# Designing a minibinder against a Chloroflexota transcriptional regulator

Our target was a transcriptional regulator from Chloroflexota, or possibly one domain of it. The site consisted mostly of β-strands, which offered hydrophobic side chains and an exposed backbone edge near the C-terminus.

Here is the target: MVILLVVVQAQDADMVTSSLRKYGVVAFELSSTGAFLGRKNVTLLIPVETTNVELVLSELKRNCRQRIEYVSMPIEGQPLPIPSPIPITVGGATIFILEIDQYLEVLQ

And here is the starting binder, 65 residues long: MIILELQQLSDDEHILTIRYDRDAEARVMRFVSALVDEGGAELLAENILREDDDWAEVEFFLRRR

Modelled complex:
């Protein structure tokens, strides 16, 4: 089996975790890294049986695609003017792989 | 051989325990380095629980940044 260390944007982390849970794959959130303009990265540790590795990598690719999104940030409490949408690039995943023989989870 | 155990102490703190044969030490240490350098976890301490000529068991105390 393998342990995946996956660094993704926080906005994608919930979708990744939910998607993997459908296949009985659990992702553990270990950390978040510095935000640039509110864009935090989240680090997931994902124990994966060898038979599921391709499935998990495919789900990561699907849920963490690089794409352009438009951000609108109206001032709170103000009658809304037309938002000024700003295109930003979001998504992507950085993946590190360690082959392991056994994973043990201890809940305390 | 590599055996990995994760224990959550709090919302922000985990212990990652890795038992490994000595021939896997470089791979294990590269993975832990990636967790800190790329993953952004803060390594608070590492404690060698047990070791001999053939293997080691080490706790990595991690804090969520």
């Amino acid at each position: 089996m393998v342990i995946l260390l996956v660094v993704v944007q926080a906005q994608d982390a919930d979708m990744v975790t939910s998607s993997l849970r459908k296949y009985g794959v659990v992702a553990f959130e270990l950390s978040s890294t510095g935000a640039f303009l509110g864009r935090k990265n989240v680090t997931l540790l994902i124990p994966v049986e060898t038979t599921n590795v391709e499935l998990v990598l495919s789900e990561l690719k699907r849920n963490c695609r690089q794409r352009i999104e438009y951000v609108s940030m109206p001032i709170e409490g103000q009658p809304l003017p037309i938002p000024s949408p700003i295109p930003i690039t979001v998504g992507g995943a950085t993946i590190f792989i360690l082959e392991i023989d056994q994973y043990l989870e201890v809940l305390q | 051989m590599i055996i990995l155990e994760l224990q959550q102490l709090s919302d922000d703190e985990h212990i990652l325990t890795i038992r490994y044969d000595r021939d896997a030490e470089a791979r294990v240490m590269r993975f832990v380095s990636a967790l800190v350098d790329e993953g952004g976890a803060e390594l608070l301490a590492e404690n060698i629980l047990r070791e001999d000529d053939d293997w080691a068991e080490v706790e990595f105390f991690l804090r969520r940044r």

The binder's first strand paired with that edge, while its helix lay across the neighboring surface. All structures and outcomes here were computed rather than measured, so read every effect on binding as a prediction.

## Round 1: I3K/L4M/R64T

We began with I3K/L4M/R64T. In the binder's first strand, I3 touched target Q102 and L104, and L4 touched target I3 and Y103. In its last strand, R64 formed a salt bridge with target E29.

Predicted affinity was far lower, and the variant could not be placed reliably. Losing hydrophobic contact or the salt bridge may have mattered, but we could not separate the three substitutions.

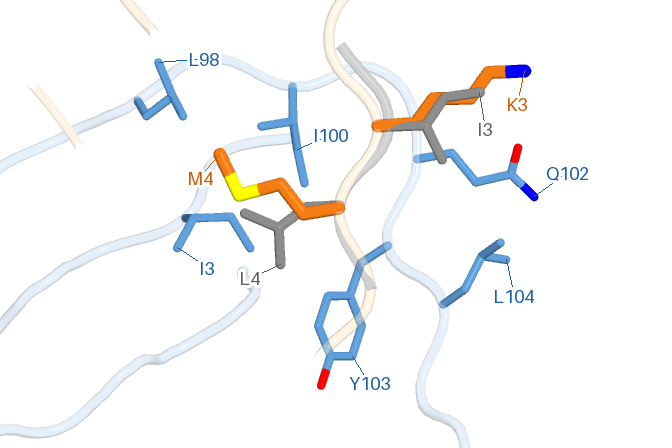
L4M and I3K are laid onto the earlier pose near target I3, Q102, Y103 and L104, with old side chains gray, new ones orange and target residues blue. These views use one predicted model apiece and draw its polar contacts as dashes; the text follows the consensus of the predictions, so the two can differ.

## Round 2: L35W

Back on the starting design, L35W enlarged a helix residue that rested against target L5 and L30.

Predicted affinity decreased. Tryptophan added target L45, but the first strand lost side-chain contacts with target I3, F28 and L104. The bulky ring probably nudged that strand out of position.

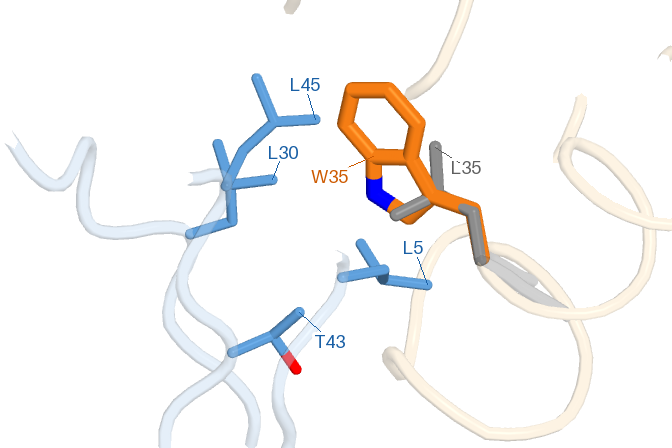
L35W is shown with target L5, L30, T43 and L45.

## Round 3: L6F

Next, L6F replaced a first-strand leucine that touched target F28, L30 and Y103.

Predicted affinity hardly moved. Position 6 added target L45 and backbone hydrogen bonds to L104 and V106. However, binder I3 lost target L104 and binder R65 lost target S32, perhaps cancelling the gain.

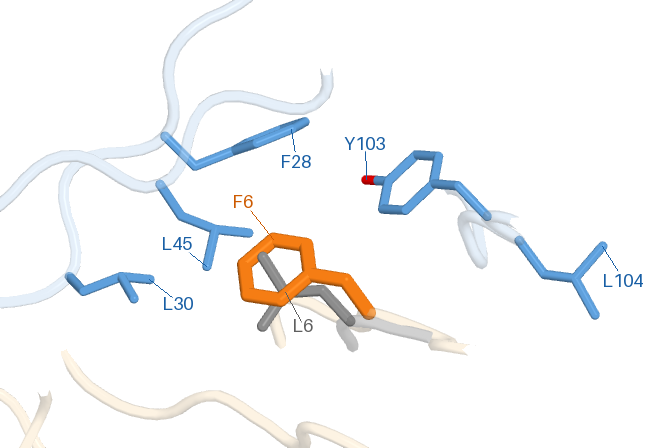
L6F is shown with target F28, L30, L45 and Y103.

## Round 4: L4F

What about the same exchange two residues earlier? L4F replaced the starting design's leucine beside target I3 and Y103.

Predicted affinity was about the same. The ring reached target L98 and I100 but gave up Y103, apparently an even trade.

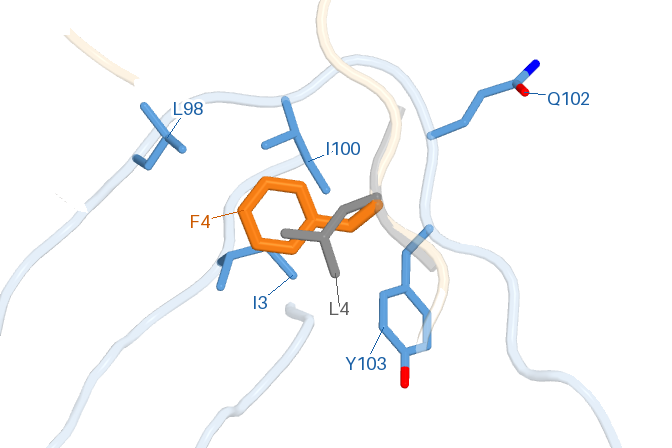
L4F appears beside target I3, L98, I100 and Y103.

## Round 5: L16M/V28P/R65Q

Then came L16M/V28P/R65Q. Binder L16, in the second strand, grazed target L45, and V28, in the helix, grazed target L98. The binder's terminal R65 made a backbone hydrogen bond to target S32.

Predicted affinity decreased sharply, and no dependable bound arrangement emerged. Proline disrupts helical hydrogen bonding, which made V28P a plausible cause, though it was never tested alone.

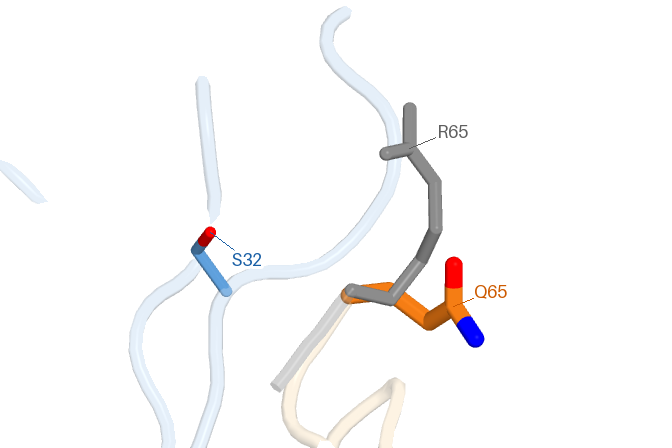
R65Q is laid onto the earlier pose beside target S32.

## Round 6: L4M/L6M

Still on the starting design, L4M/L6M put flexible methionines where the leucines together touched target I3, F28, L30 and Y103.

This pair was expected to hurt binding. Binder M4 kept its partners, while M6 gained target L45 and backbone hydrogen bonds but lost F28. That loss, or the cost of ordering flexible side chains, may have outweighed the gains.

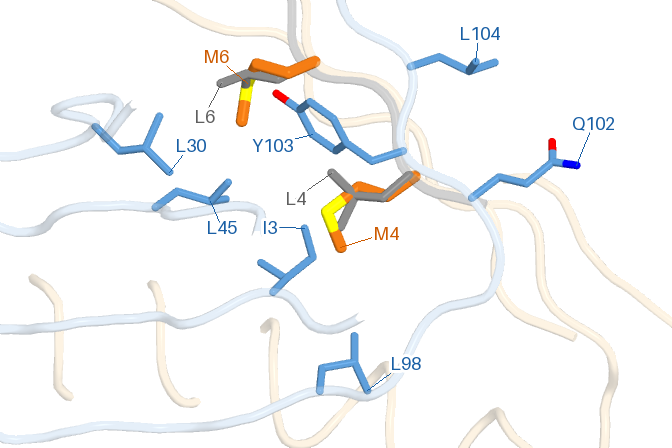
L4M and L6M appear with target I3, L30, L45 and Y103.

## Round 7: L4F/L6F

L4F/L6F put aromatic rings in place of those same leucines, beside target I3, F28, L30 and Y103.

Predicted affinity increased, and this became the best design so far. Binder F4 contacted target I3, L45, L98, I100 and Y103, while F6 contacted target F28, L30, L45 and Y103. Both hydrogen-bonded to the target's edge through their backbones, and binder F31 gained target I97.

Notice that neither substitution had helped alone. Together, the rings seemingly filled the hydrophobic surface around target L45 and Y103 more completely.

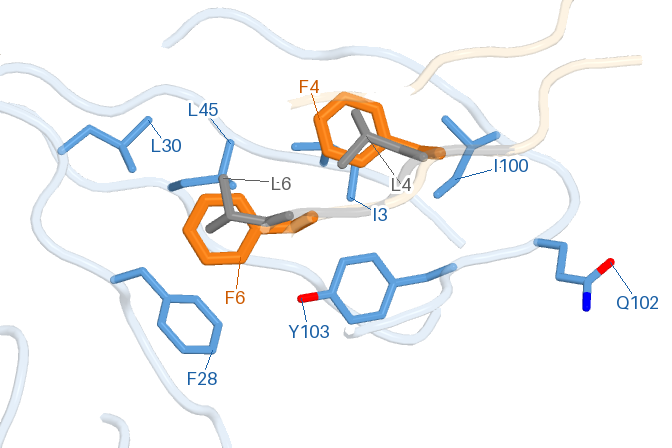
L4F and L6F are shown among target I3, F28, L30, L45, I100 and Y103.

## Round 8: F4I

With both rings carried forward, F4I changed the one spanning target I3, L45, L98, I100 and Y103.

Predicted affinity was lower. Isoleucine preserved the backbone pairing but lost target L45 and L98, suggesting that this position needed reach as well as hydrophobicity. Phenylalanine stayed.

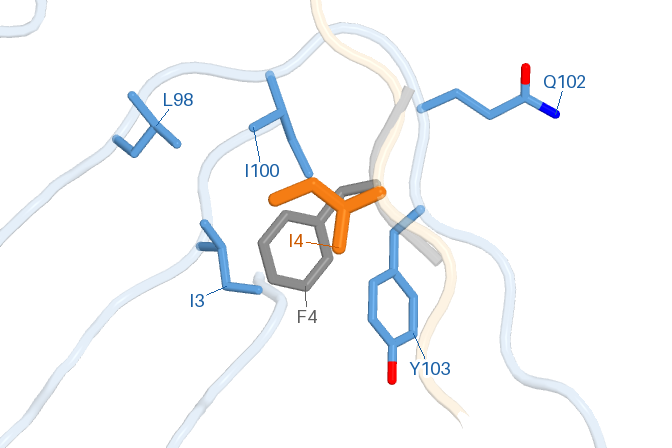
F4I appears near target I3, L98, I100 and Y103, with the old binder laid onto the new pose.

## Round 9: Q8K

Farther along the first strand, Q8K replaced a glutamine that only brushed target F28 and Q108.

Predicted affinity was essentially unchanged, and the substitution was dropped. Lysine made only glancing contact with target E29, V106 and Q108, with no salt bridge to reward its charge.

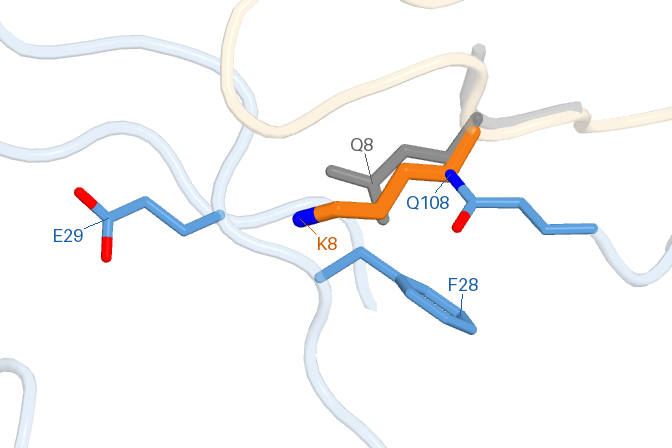
Q8K is shown with target F28, E29 and Q108.

## Round 10: Q8M/V28F

Q8M/V28F changed that glutamine, near target F28, along with the helix valine that skimmed target L98.

The combination was expected to hurt. Methionine settled against target F28, but the new phenylalanine still only skimmed L98. Binder R30 gained target S84 and P85, while binder I2 and L35 lost target L98 and L30, respectively. The binder may have shifted unfavorably, through either substitution or both.

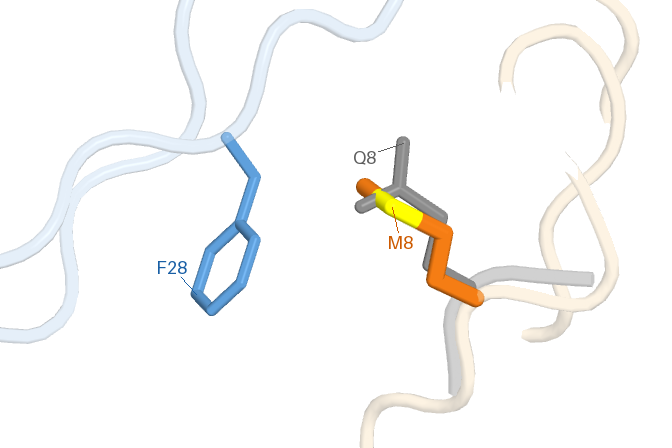
Q8M appears beside target F28, with the old binder laid onto the new pose.

## Round 11: I2F/I3Y

I2F/I3Y altered the beginning of the first strand. Binder I2 touched target L98 and I100 and paired with the backbone of D101 and Q102. Binder I3 touched target Q102 and L104.

Predicted affinity was much lower, and the complex was too uncertain to read contacts from. Perhaps the rings crowded the edge, or the strand depended on its β-branched isoleucines.

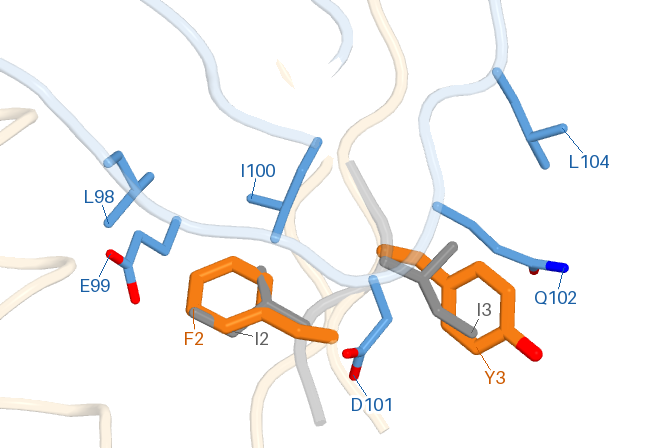
I2F and I3Y are shown near target L98, I100, D101, Q102 and L104.

## Round 12: A41L

Now we moved to the third strand, where A41L extended an alanine that scarcely reached target S31.

Predicted affinity was higher, so A41L joined the best design so far. Leucine lay against target L30 and S31, plausibly filling space that alanine had left open. Binder Q8 and H14 gained hydrogen bonds to the backbone of target E29 and L30, respectively, although binder L35 lost target L30 and G39 lost its bond to target S31.

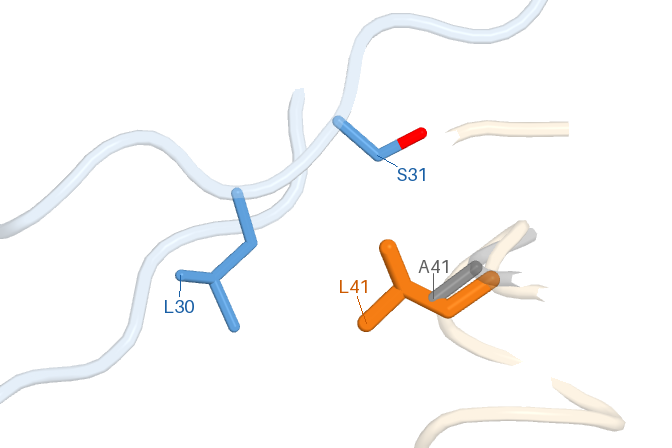
A41L is shown with target L30 and S31.

## Round 13: Q8K/A24K/A45S

On that background came Q8K/A24K/A45S. Binder Q8 hydrogen-bonded to the backbone of target E29. Neither A24, in the helix, nor A45, in the third strand, had a lasting target contact.

This set was expected to help, and all three were carried forward. Binder K8 kept the hydrogen bond, K24 and S45 stayed off the interface, and binder R27 gained target L98 as I2 lost it. These contacts did not clearly explain the improvement, and no single substitution could take the credit.

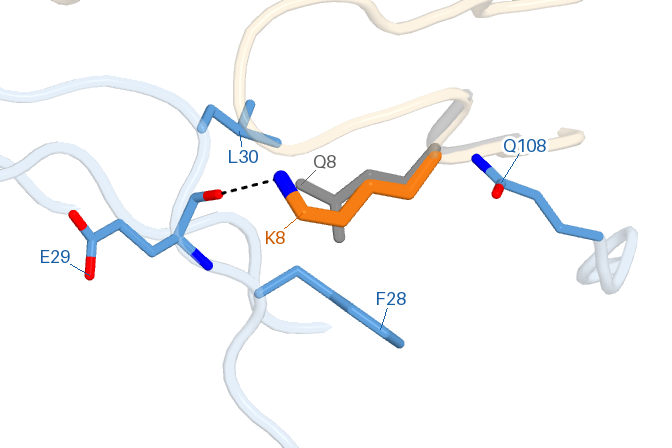
Q8K appears with target F28, E29, L30 and Q108.

## Round 14: E25R/D52G/E59Q

E25R/D52G/E59Q removed acidic residues from the binder's helix, third strand and fourth strand. None had consistently touched the target.

Predicted affinity stayed about level, and the set was not kept. The replacements also remained clear of the target, probably explaining why so large a charge change mattered so little.

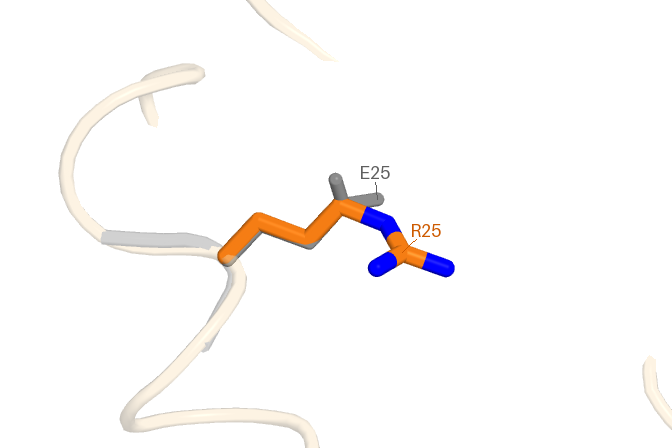
E25R is shown with no target residue close enough to draw.

## Round 15: L62F

L62F enlarged a fourth-strand leucine that had no regular partner on the target.

There was no appreciable change in predicted affinity, so leucine remained. The ring found no partner either, presumably because it lay outside the interface.

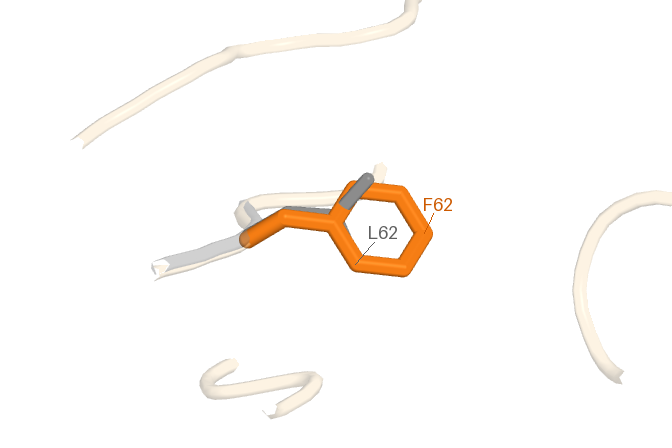
L62F appears with no target residue within drawing range.

## Round 16: G39L

At the end of the helix, G39L replaced a glycine whose backbone hydrogen-bonded to target T43.

Predicted affinity decreased greatly. Leucine reached target L5, V7 and F96, but the hydrogen bond disappeared, and binder F31 lost target L45, F96 and I97. The added side chain likely wedged the helix out of place, or disturbed a turn that needed glycine.

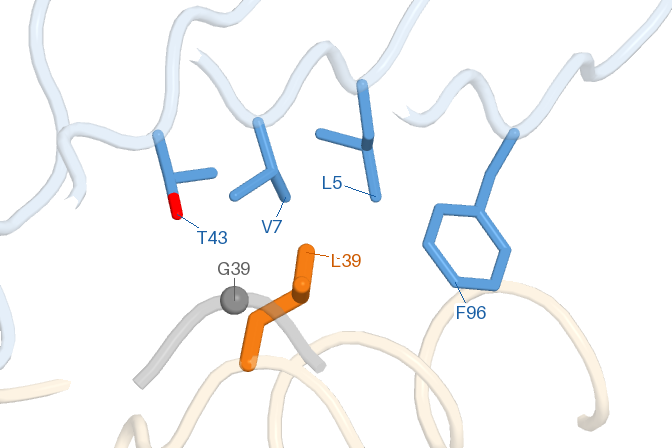
G39L is shown with target L5, V7, T43 and F96.

## What this target wants from a binder

The overall best design came from round 13 and carried L4F/L6F/Q8K/A24K/A41L/A45S. Its predicted affinity was far higher than the starting design's, and its interface was modelled with confidence.

Here is its sequence: MIIFEFQKLSDDEHILTIRYDRDKEARVMRFVSALVDEGGLELLSENILREDDDWAEVEFFLRRR

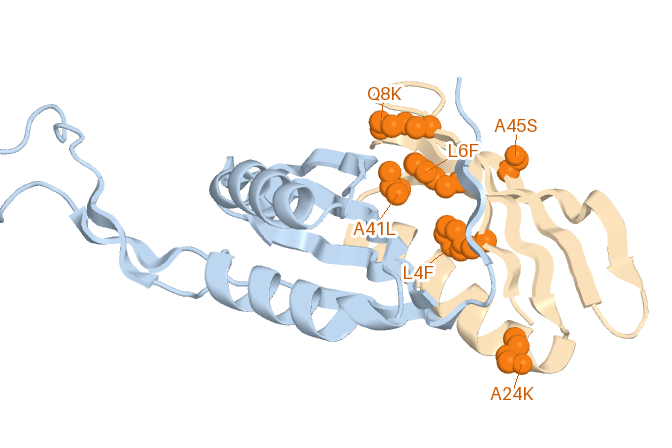
The whole final complex is shown with the target pale blue, the binder pale orange and side chains that differ from the start as orange spheres.

So what should you take away? The predictions favored a binder strand whose positions 2, 4 and 6 paired with the target's backbone from D101 to V106. They favored phenylalanines at binder positions 4 and 6 together, covering the hydrophobic surface around target L45 and Y103, and leucine at 41 against target L30 and S31. The best design also retained isoleucines at 2 and 3, a hydrogen-bond donor at 8, aromatic F31 as the helix's main anchor, and glycine at 39.

The predictions argued against extra bulk at binder positions 35 and 39, isoleucine at 4, and paired methionines at 4 and 6. Aromatics at 2 and 3 and proline in the helix also looked risky, though they were tested only in combinations. Across these rounds, a new contact was seldom expected to help when it cost the first strand or F31 their own contacts.